# Nanobody mutations against UPF0235 protein AJ81_00340

The target is UPF0235 protein AJ81_00340, from Thermotogaceae.

Target sequence: MARVRIKVNPGARHESIEVMGDGTIKVGVTAPAVEGKANDAVCELLAKRLSLRKSDVKIVAGKTSKLKQMELPLSLEEIYRRLNRPPESRVVK

Starting nanobody, numbered sequentially along the chain: QLQLVESGGGLVQAGGSMRLSCAASRNIKDFVAGWHRQAPGKQRELVAKIMFDFISYADSVKGRFTISRDNTKNTVYLQMNSLKVEDTAVYYCAANLLISGRQYWGQGTQVTVSS

Here is the predicted structure of the unmutated complex.
Amino acid sequence: MARVRIKVNPGARHESIEVMGDGTIKVGVTAPAVEGKANDAVCELLAKRLSLRKSDVKIVAGKTSKLKQMELPLSLEEIYRRLNRPPESRVVK
Amino acid sequence: QLQLVESGGGLVQAGGSMRLSCAASRNIKDFVAGWHRQAPGKQRELVAKIMFDFISYADSVKGRFTISRDNTKNTVYLQMNSLKVEDTAVYYCAANLLISGRQYWGQGTQVTVSS
């Protein structure tokens, strides 16, 4: 299990995941910041990108903030390794 | 709670090589580590960074500079080859903790490239 810091952009025009220069994972979702919809979309997008089940992706801090911590059943190194794959090489399991 | 100490700077002729070292006071595996530089009258700029297996370089140094690290010595290196006068700057080691984004800086080491 590892924790990662993410910054969420809800209501974005397109879904996106970008690793920023300081290691912050910037996540854009089209879902609005309403009634946990953005949070659900973030978990789903990260699960898809990281080849995890949605149930394995948990927000453990910052549920009402754009700056969140996530807990994942991967090492920190493996999380960043999977995020740095080119988009066309992502594999959904 | 993290201290970074640069060493290895100095004077070198253009075309020469130099290796900078950054000693960390603890293990920095879970950090983005890197080198920045600031030339007189210019803004500080990223030169190279390393995070796990991932390395990136500024376009101006690609092919000439190599970043590496030795986790057993808690040390980050910058090998600088084919040095140019425009590489003259104070070089800073930096590290960002991945979970929090907290940033730590060294004091800097002067690199002067003479023609």
């Amino acid at each position: 299990m590892a924790r990662v810091r993410i910054k969420v952009n809800p209501g974005a025009r397109h879904e996106s995941i970008e690793v920023m220069g300081d290691g912050t994972i910037k996540v854009g979702v089209t879902a609005p910041a309403v009634e946990g919809k953005a949070n659900d979309a973030v978990c789903e997008l990260l699960a898809k990108r990281l080849s995890l089940r949605k149930s394995d992706v948990k927000i453990v801090a910052g549920k009402t903030s754009k700056l969140k911590q996530m807990e994942l059943p991967l090492s920190l190194e493996e999380i960043y390794r999977r995020l740095n794959r080119p988009p066309e090489s992502r594999v959904v399991k | 709670q993290l201290q970074l100490v640069e060493s290895g700077g100095g004077l070198v002729q253009a075309g020469g090589s130099m290796r900078l070292s950054c000693a960390a006071s603890r293990n920095i595996k879970d950090f983005v580590a890197g080198w920045h530089r600031q030339a007189p009258g210019k803004q500080r700029e990223l030169v190279a960074k390393i995070m796990f297996d991932f390395i990136s370089y500024a376009d101006s140094v690609k092919g000439r500079f190599t970043i590496s690290r030795d986790n057993t010595k808690n040390t980050v290196y910058l090998q600088m080859n084919s040095l140019k006068v425009e590489d003259t700057a104070v070089y800073y080691c930096a590290a960002n903790l991945l979970i929090s984004g907290r940033q730590y800086w060294g004091q800097g080491t002067q690199v002067t490239v003479s023609s």

Every structure and outcome here reflects a computed view of the interface, not a laboratory measurement.

## CDR2 and CDR3 together

Problem: The starting nanobody is the first parent. What do F54I in CDR2 and N96H in CDR3 do to it?

Solution: Predicted affinity falls sharply. In the parent, F54 lies against R81 and N84 of a target helix, and N96 meets D22 in a target loop. The variant cannot be placed reliably on the target, and neither mutation can be blamed alone.

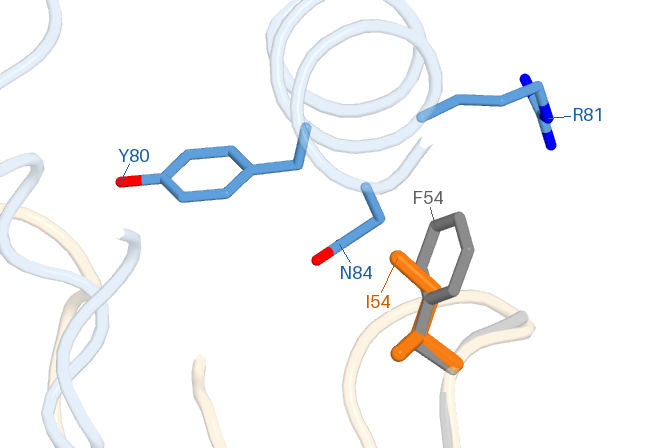
F54I laid onto the parent's pose near target Y80, R81 and N84, with the old side chain gray, the new one orange and target residues blue. Throughout, dashed lines are the polar contacts of just the one model drawn; the discussion ignores those that don't recur across predictions.

Problem: How does F54L fare when paired with S100Y in CDR3?

Solution: The pair lowers predicted affinity. It alters both the ring that meets the target helix and the serine that makes a backbone hydrogen bond to target R5. No dependable pose shows which change matters.

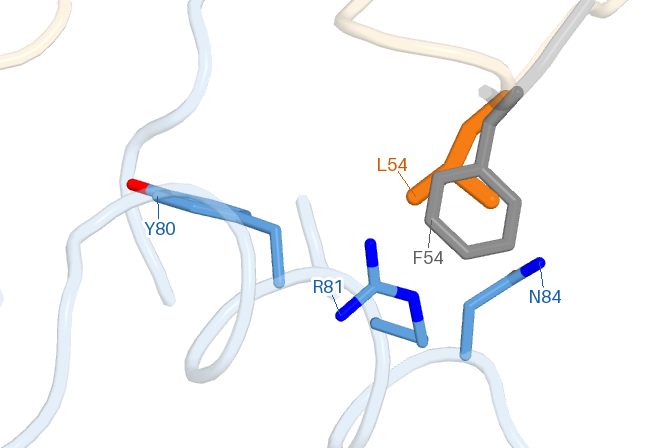
F54L near target Y80, R81 and N84.

## CDR3 and the target's charged residues

Problem: What follows from the CDR3 mutation G101Y alone?

Solution: Predicted affinity falls. The parent's glycine only grazes target R5, and the variant's binding mode is uncertain. The loop in this form may have trouble accommodating a large ring.

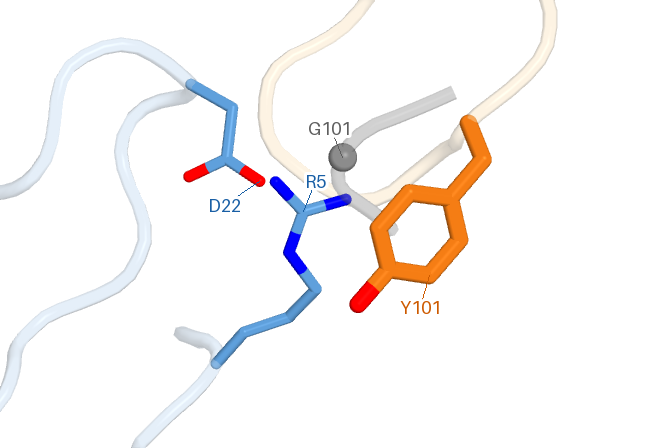
G101Y near target R5 and D22.

Problem: What happens when L98R puts a charge into CDR3?

Solution: There is a steep fall in predicted affinity. L98 rests against target G23, L76 and Y80, whereas the arginine variant finds no convincing placement. This largely nonpolar patch probably offers little to compensate for burying a charge.

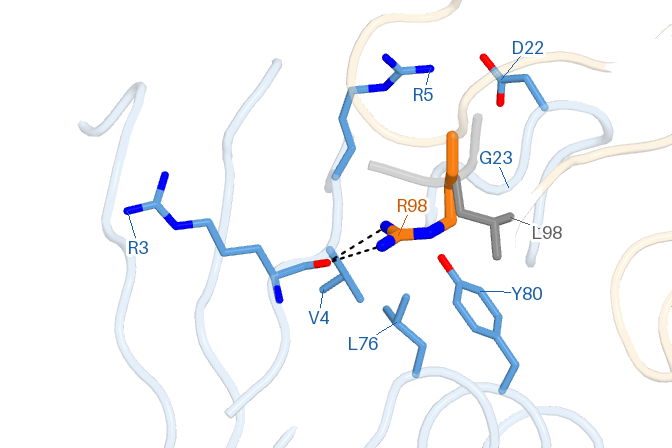
L98R with target residues including G23, L76 and Y80.

Problem: How does G101Y do alongside D53I in CDR2?

Solution: Predicted affinity falls, so the starting nanobody remains the parent. D53 forms a salt bridge with target R81 while sitting near the like charge of target E77. Isoleucine gives up the attraction along with the repulsion. The pose is uncertain, and since G101Y is unfavorable alone, the share due to D53I is unclear.

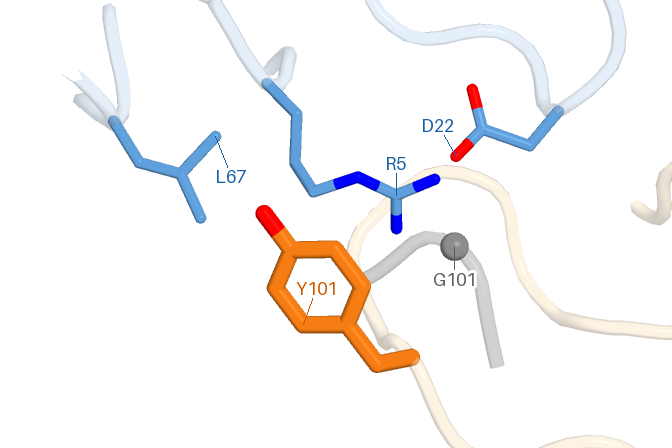
G101Y near target R5, D22 and L67.

Problem: And how does G101Y do alongside L97D, also in CDR3?

Solution: Predicted affinity rises, and this variant becomes the parent. The pose shifts, with Y101 lying against target R5 and hydrogen bonding to its backbone. Meanwhile L98 leaves target L76, and I99 leaves target R3.

Position 97 makes no lasting target contact as either leucine or aspartate, yet L97D is all that separates this variant from G101Y alone. It may change the loop's shape so that the tyrosine fits.

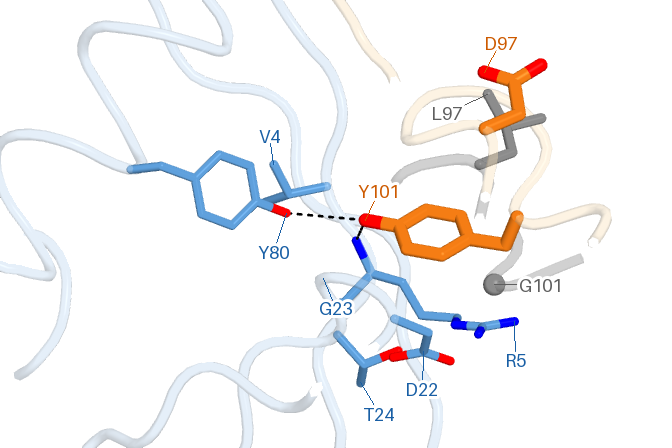
G101Y and L97D with target residues including R5, D22 and G23.

Problem: With L97D and G101Y carried forward, what does D53F do?

Solution: It lowers predicted affinity. The salt bridge to target R81 disappears, and the ring only brushes target E77 and R81. Removing the repulsion from target E77 apparently does not make up for the loss.

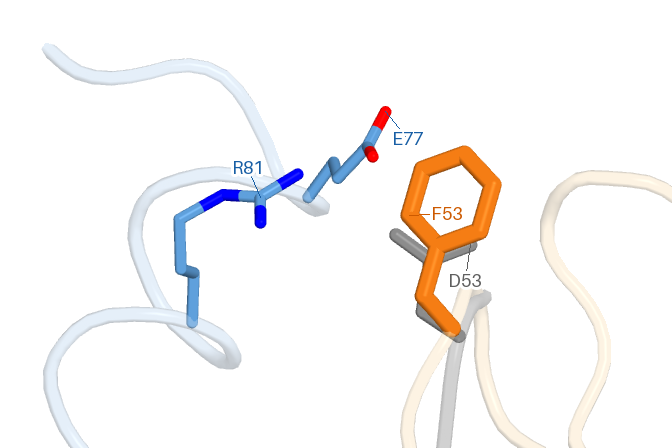
D53F near target E77 and R81.

Problem: What is the effect of Y101D?

Solution: Predicted affinity falls a long way. D101 still touches target R5 and forms a salt bridge with it, while binder K49 gains a hydrogen bond to the backbone of target G21. However, the hydrogen bond to the target R5 backbone is gone, and the new carboxylate sits near target D22. The lost ring, lost bond and added repulsion seem to outweigh the salt bridge.

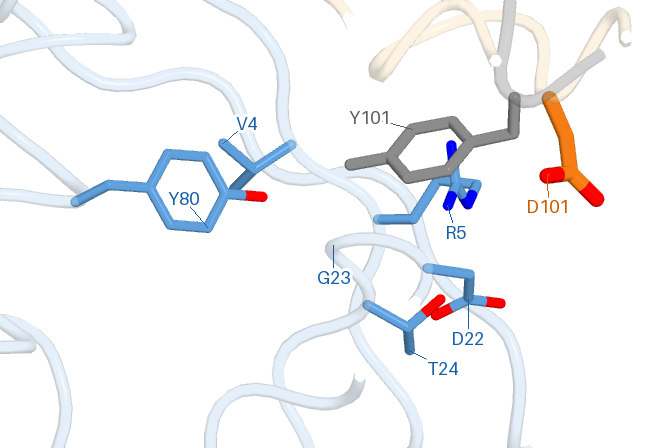
Y101D with target residues including R5 and D22.

## CDR1 and its companion loops

Problem: What comes of two CDR1 mutations, D30N and V32S?

Solution: Predicted affinity holds about level, and the parent is kept. N30 leans on target L76 just as D30 does. V32 skims target G21, D22 and G23, whereas S32 hydrogen bonds to that glycine 21 backbone. Such a bond may gain little if it merely replaces one to water.

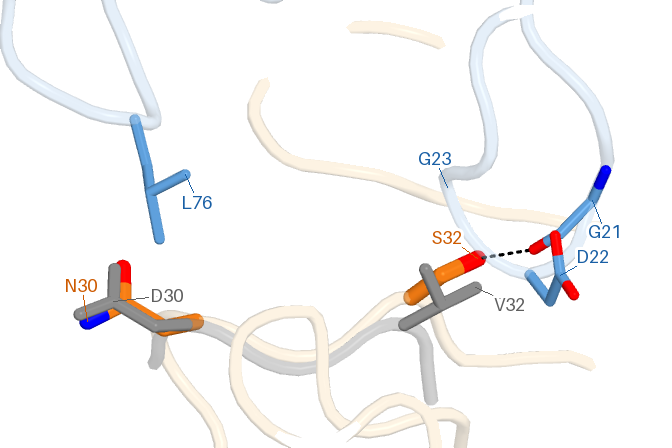
V32S and D30N near target G21, D22, G23 and L76.

Problem: How does the parent respond to D30G with F54G?

Solution: Its predicted affinity falls. G30 loses steady contact with target L76, and G54 keeps only a faint touch on target N84. Glycine removes packing surface and loosens the backbone, which could be costly at either site.

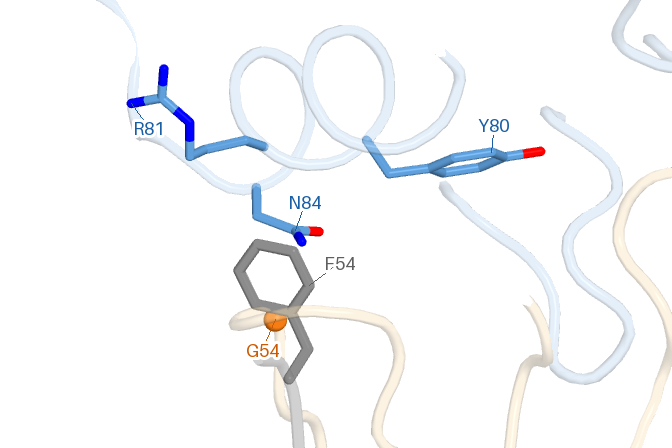
F54G near target Y80, R81 and N84.

Problem: What do the aromatic mutations D53Y and Y101W bring?

Solution: Together they bring a fall in predicted affinity. W101 spreads over target R5, D22, G23 and T24, and binder N96 gains a hydrogen bond to the target D22 backbone. But the hydrogen bond to target R5 is lost, and Y53 trades the salt bridge for a glancing contact with target E77. Broader packing does not appear to replace these polar interactions.

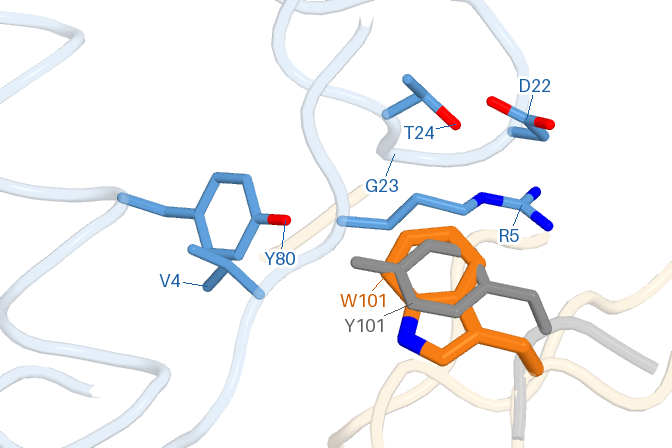
Y101W with target residues including R5, D22, G23 and T24.

Problem: What if D30F and V32R enlarge two CDR1 side chains?

Solution: Predicted affinity falls. F30 keeps the contact with target L76, R32 settles against target G21, and Y101 now reaches target D22. These contacts do not explain the decline.

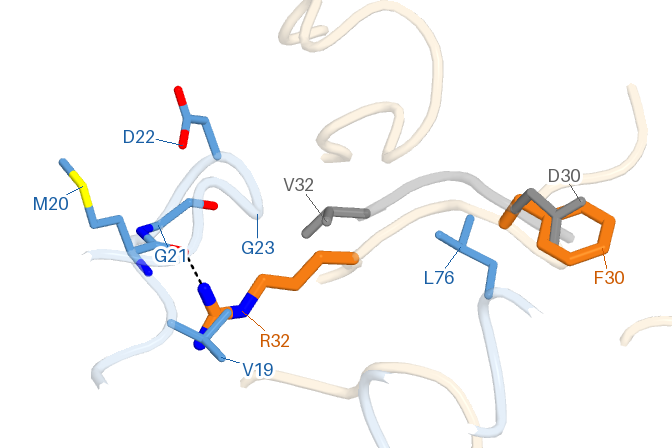
V32R and D30F with target residues including G21 and L76.

## The surface around target Y80

Problem: What does F54I do by itself in the current parent?

Solution: Predicted affinity rises, and F54I is carried forward. The side chain keeps target N84 and exchanges target R81 for Y80, whose ring may suit the compact, branched isoleucine. This casts suspicion on N96H in the earlier pairing, although that variant has a different parent.

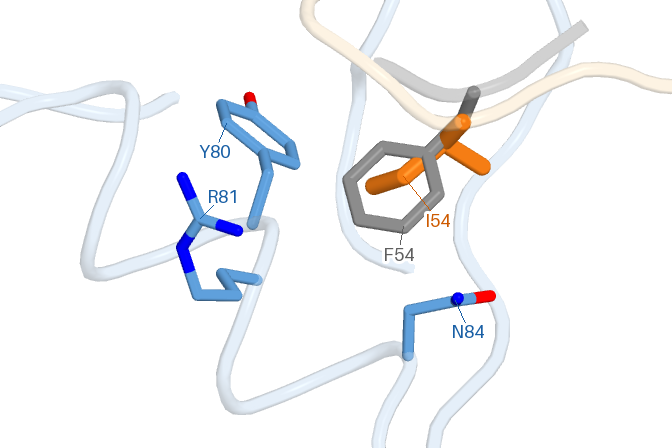
F54I near target Y80, R81 and N84.

Problem: How do N96H and L98G affect this new parent?

Solution: Predicted affinity falls sharply. The parent's N96 touches target D22 and its L98 touches target Y80, but the variant has no trustworthy pose. Losing the leucine's nonpolar surface and fitting in a histidine ring are both plausible costs.

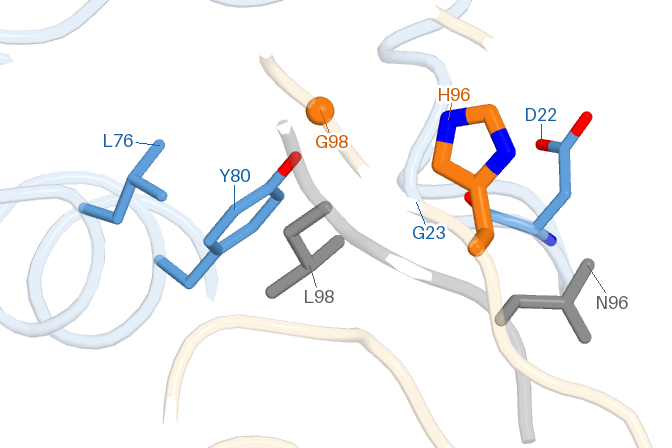
L98G and N96H near target D22, G23, L76 and Y80.

Problem: What is the result of M51L in CDR2?

Solution: The mutation lowers predicted affinity. Leucine meets target Y80 as methionine does, and L98 adds a contact with target G23, so the contacts give no clear reason. The longer, more flexible methionine may fit the ring more closely.

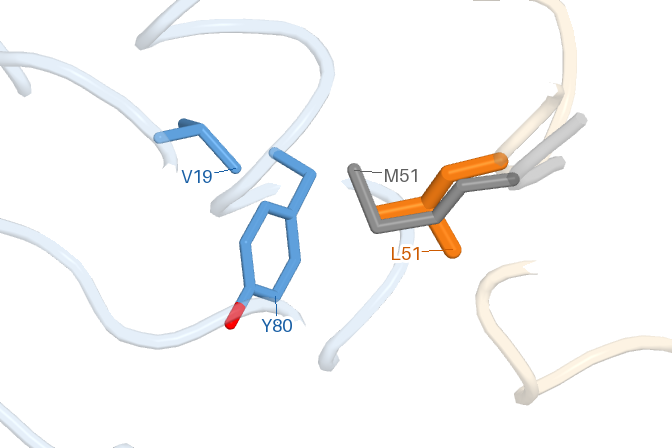
M51L near target V19 and Y80.

Problem: One position along, what does F52L do?

Solution: Predicted affinity falls steeply. F52 spans L76, E77 and Y80 on the target helix, while leucine reaches only the last two. The breadth of the flat ring seems to matter here, beyond hydrophobicity alone.

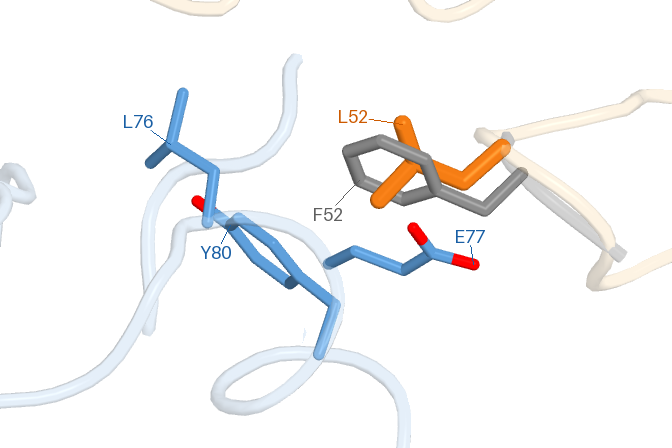
F52L near target L76, E77 and Y80.

## Across the three binding loops

Problem: What happens with A33L in CDR1?

Solution: Predicted affinity rises, making this variant the parent. Neither alanine nor leucine touches the target steadily, so contacts do not account for the gain. The larger side chain might support the loops by packing within the nanobody.

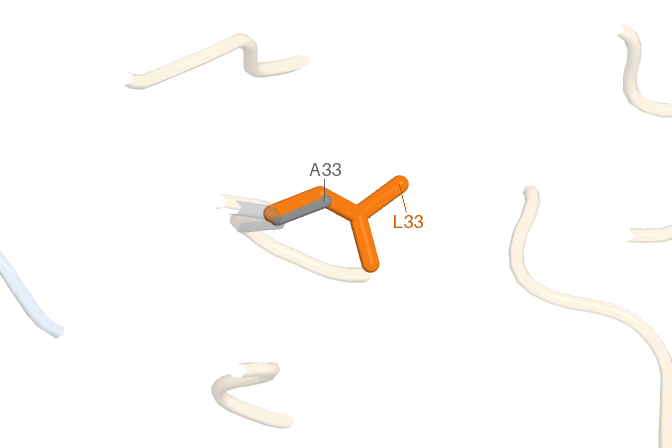
A33L, with no target residue close enough to be drawn.

Problem: How do N96L and S100T fare together in CDR3?

Solution: Predicted affinity falls. L96 still meets target D22, while T100 loses the serine's light touch on target R5. Elsewhere, I54 and L98 both leave target Y80, and M51 gains target G23. Y101 leans on target D22 and moves its hydrogen bond from the target R5 backbone to that of D22. The pair appears to pull several side chains into a less favorable arrangement.

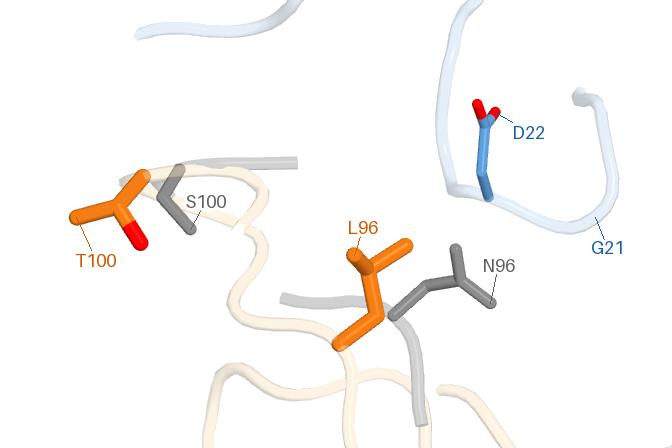
N96L and S100T near target G21 and D22.

Problem: What do F52P and Y101H do in combination?

Solution: Predicted affinity falls heavily, and the parent stays. No reliable pose emerges. Proline lacks the aromatic ring that covers target L76, E77 and Y80, and it constrains the backbone. Histidine is shorter than the tyrosine that reaches target R5 and G23. Either mutation, or both, could be responsible.

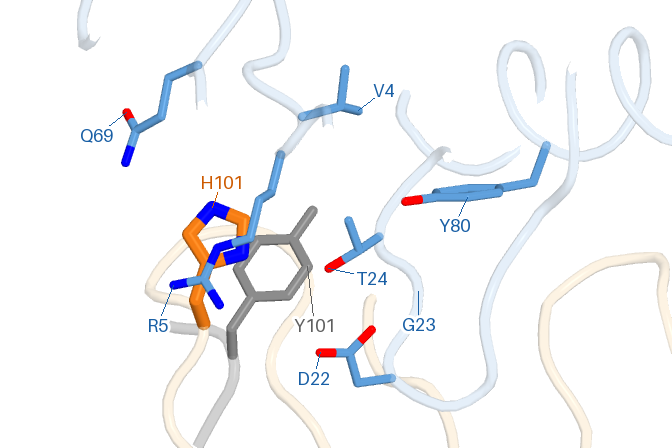
Y101H with target residues including R5, D22 and G23.

## The whole interface

The best variant carries A33L, F54I, L97D and G101Y. Its interface is modelled with confidence, and its predicted affinity is far above that of the starting nanobody.

Final sequence: QLQLVESGGGLVQAGGSMRLSCAASRNIKDFVLGWHRQAPGKQRELVAKIMFDIISYADSVKGRFTISRDNTKNTVYLQMNSLKVEDTAVYYCAANDLISYRQYWGQGTQVTVSS

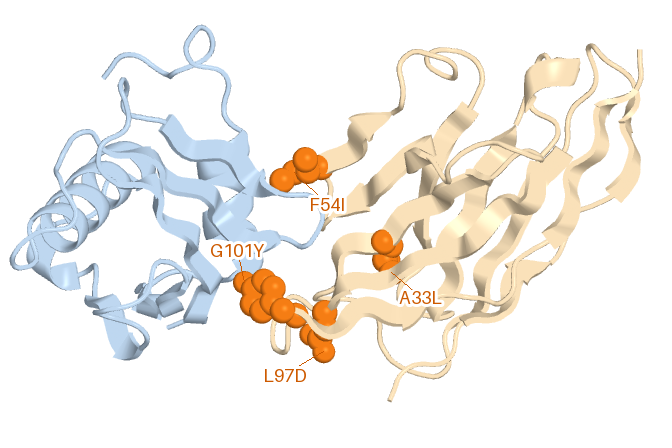
The final complex, with the target pale blue, the binder pale orange and side chains that differ from the start as orange spheres.

On the target helix, the predictions favor a nonpolar cluster around Y80, supplied by the binder's aromatic F52, flexible M51, branched I54 and L98. At target R5 and G23, they favor a tyrosine at binder position 101 that both packs and hydrogen bonds to the R5 backbone, provided binder D97 accompanies it. Leucine is preferred to alanine at binder position 33, despite making no steady contact.

Small polar side chains are the best supported choices at binder positions 30, 53 and 96, though much of that evidence comes from paired mutations. Binder D53 stays, but in the final model it remains near target E77 without its earlier salt bridge.

The predictions argue most strongly against losing the ring at binder position 52, putting arginine at 98, or placing aspartate at 101 beside target D22. They also give no reason to add bulk just for extra contacts, since several variants gain contacts while their predicted affinity falls.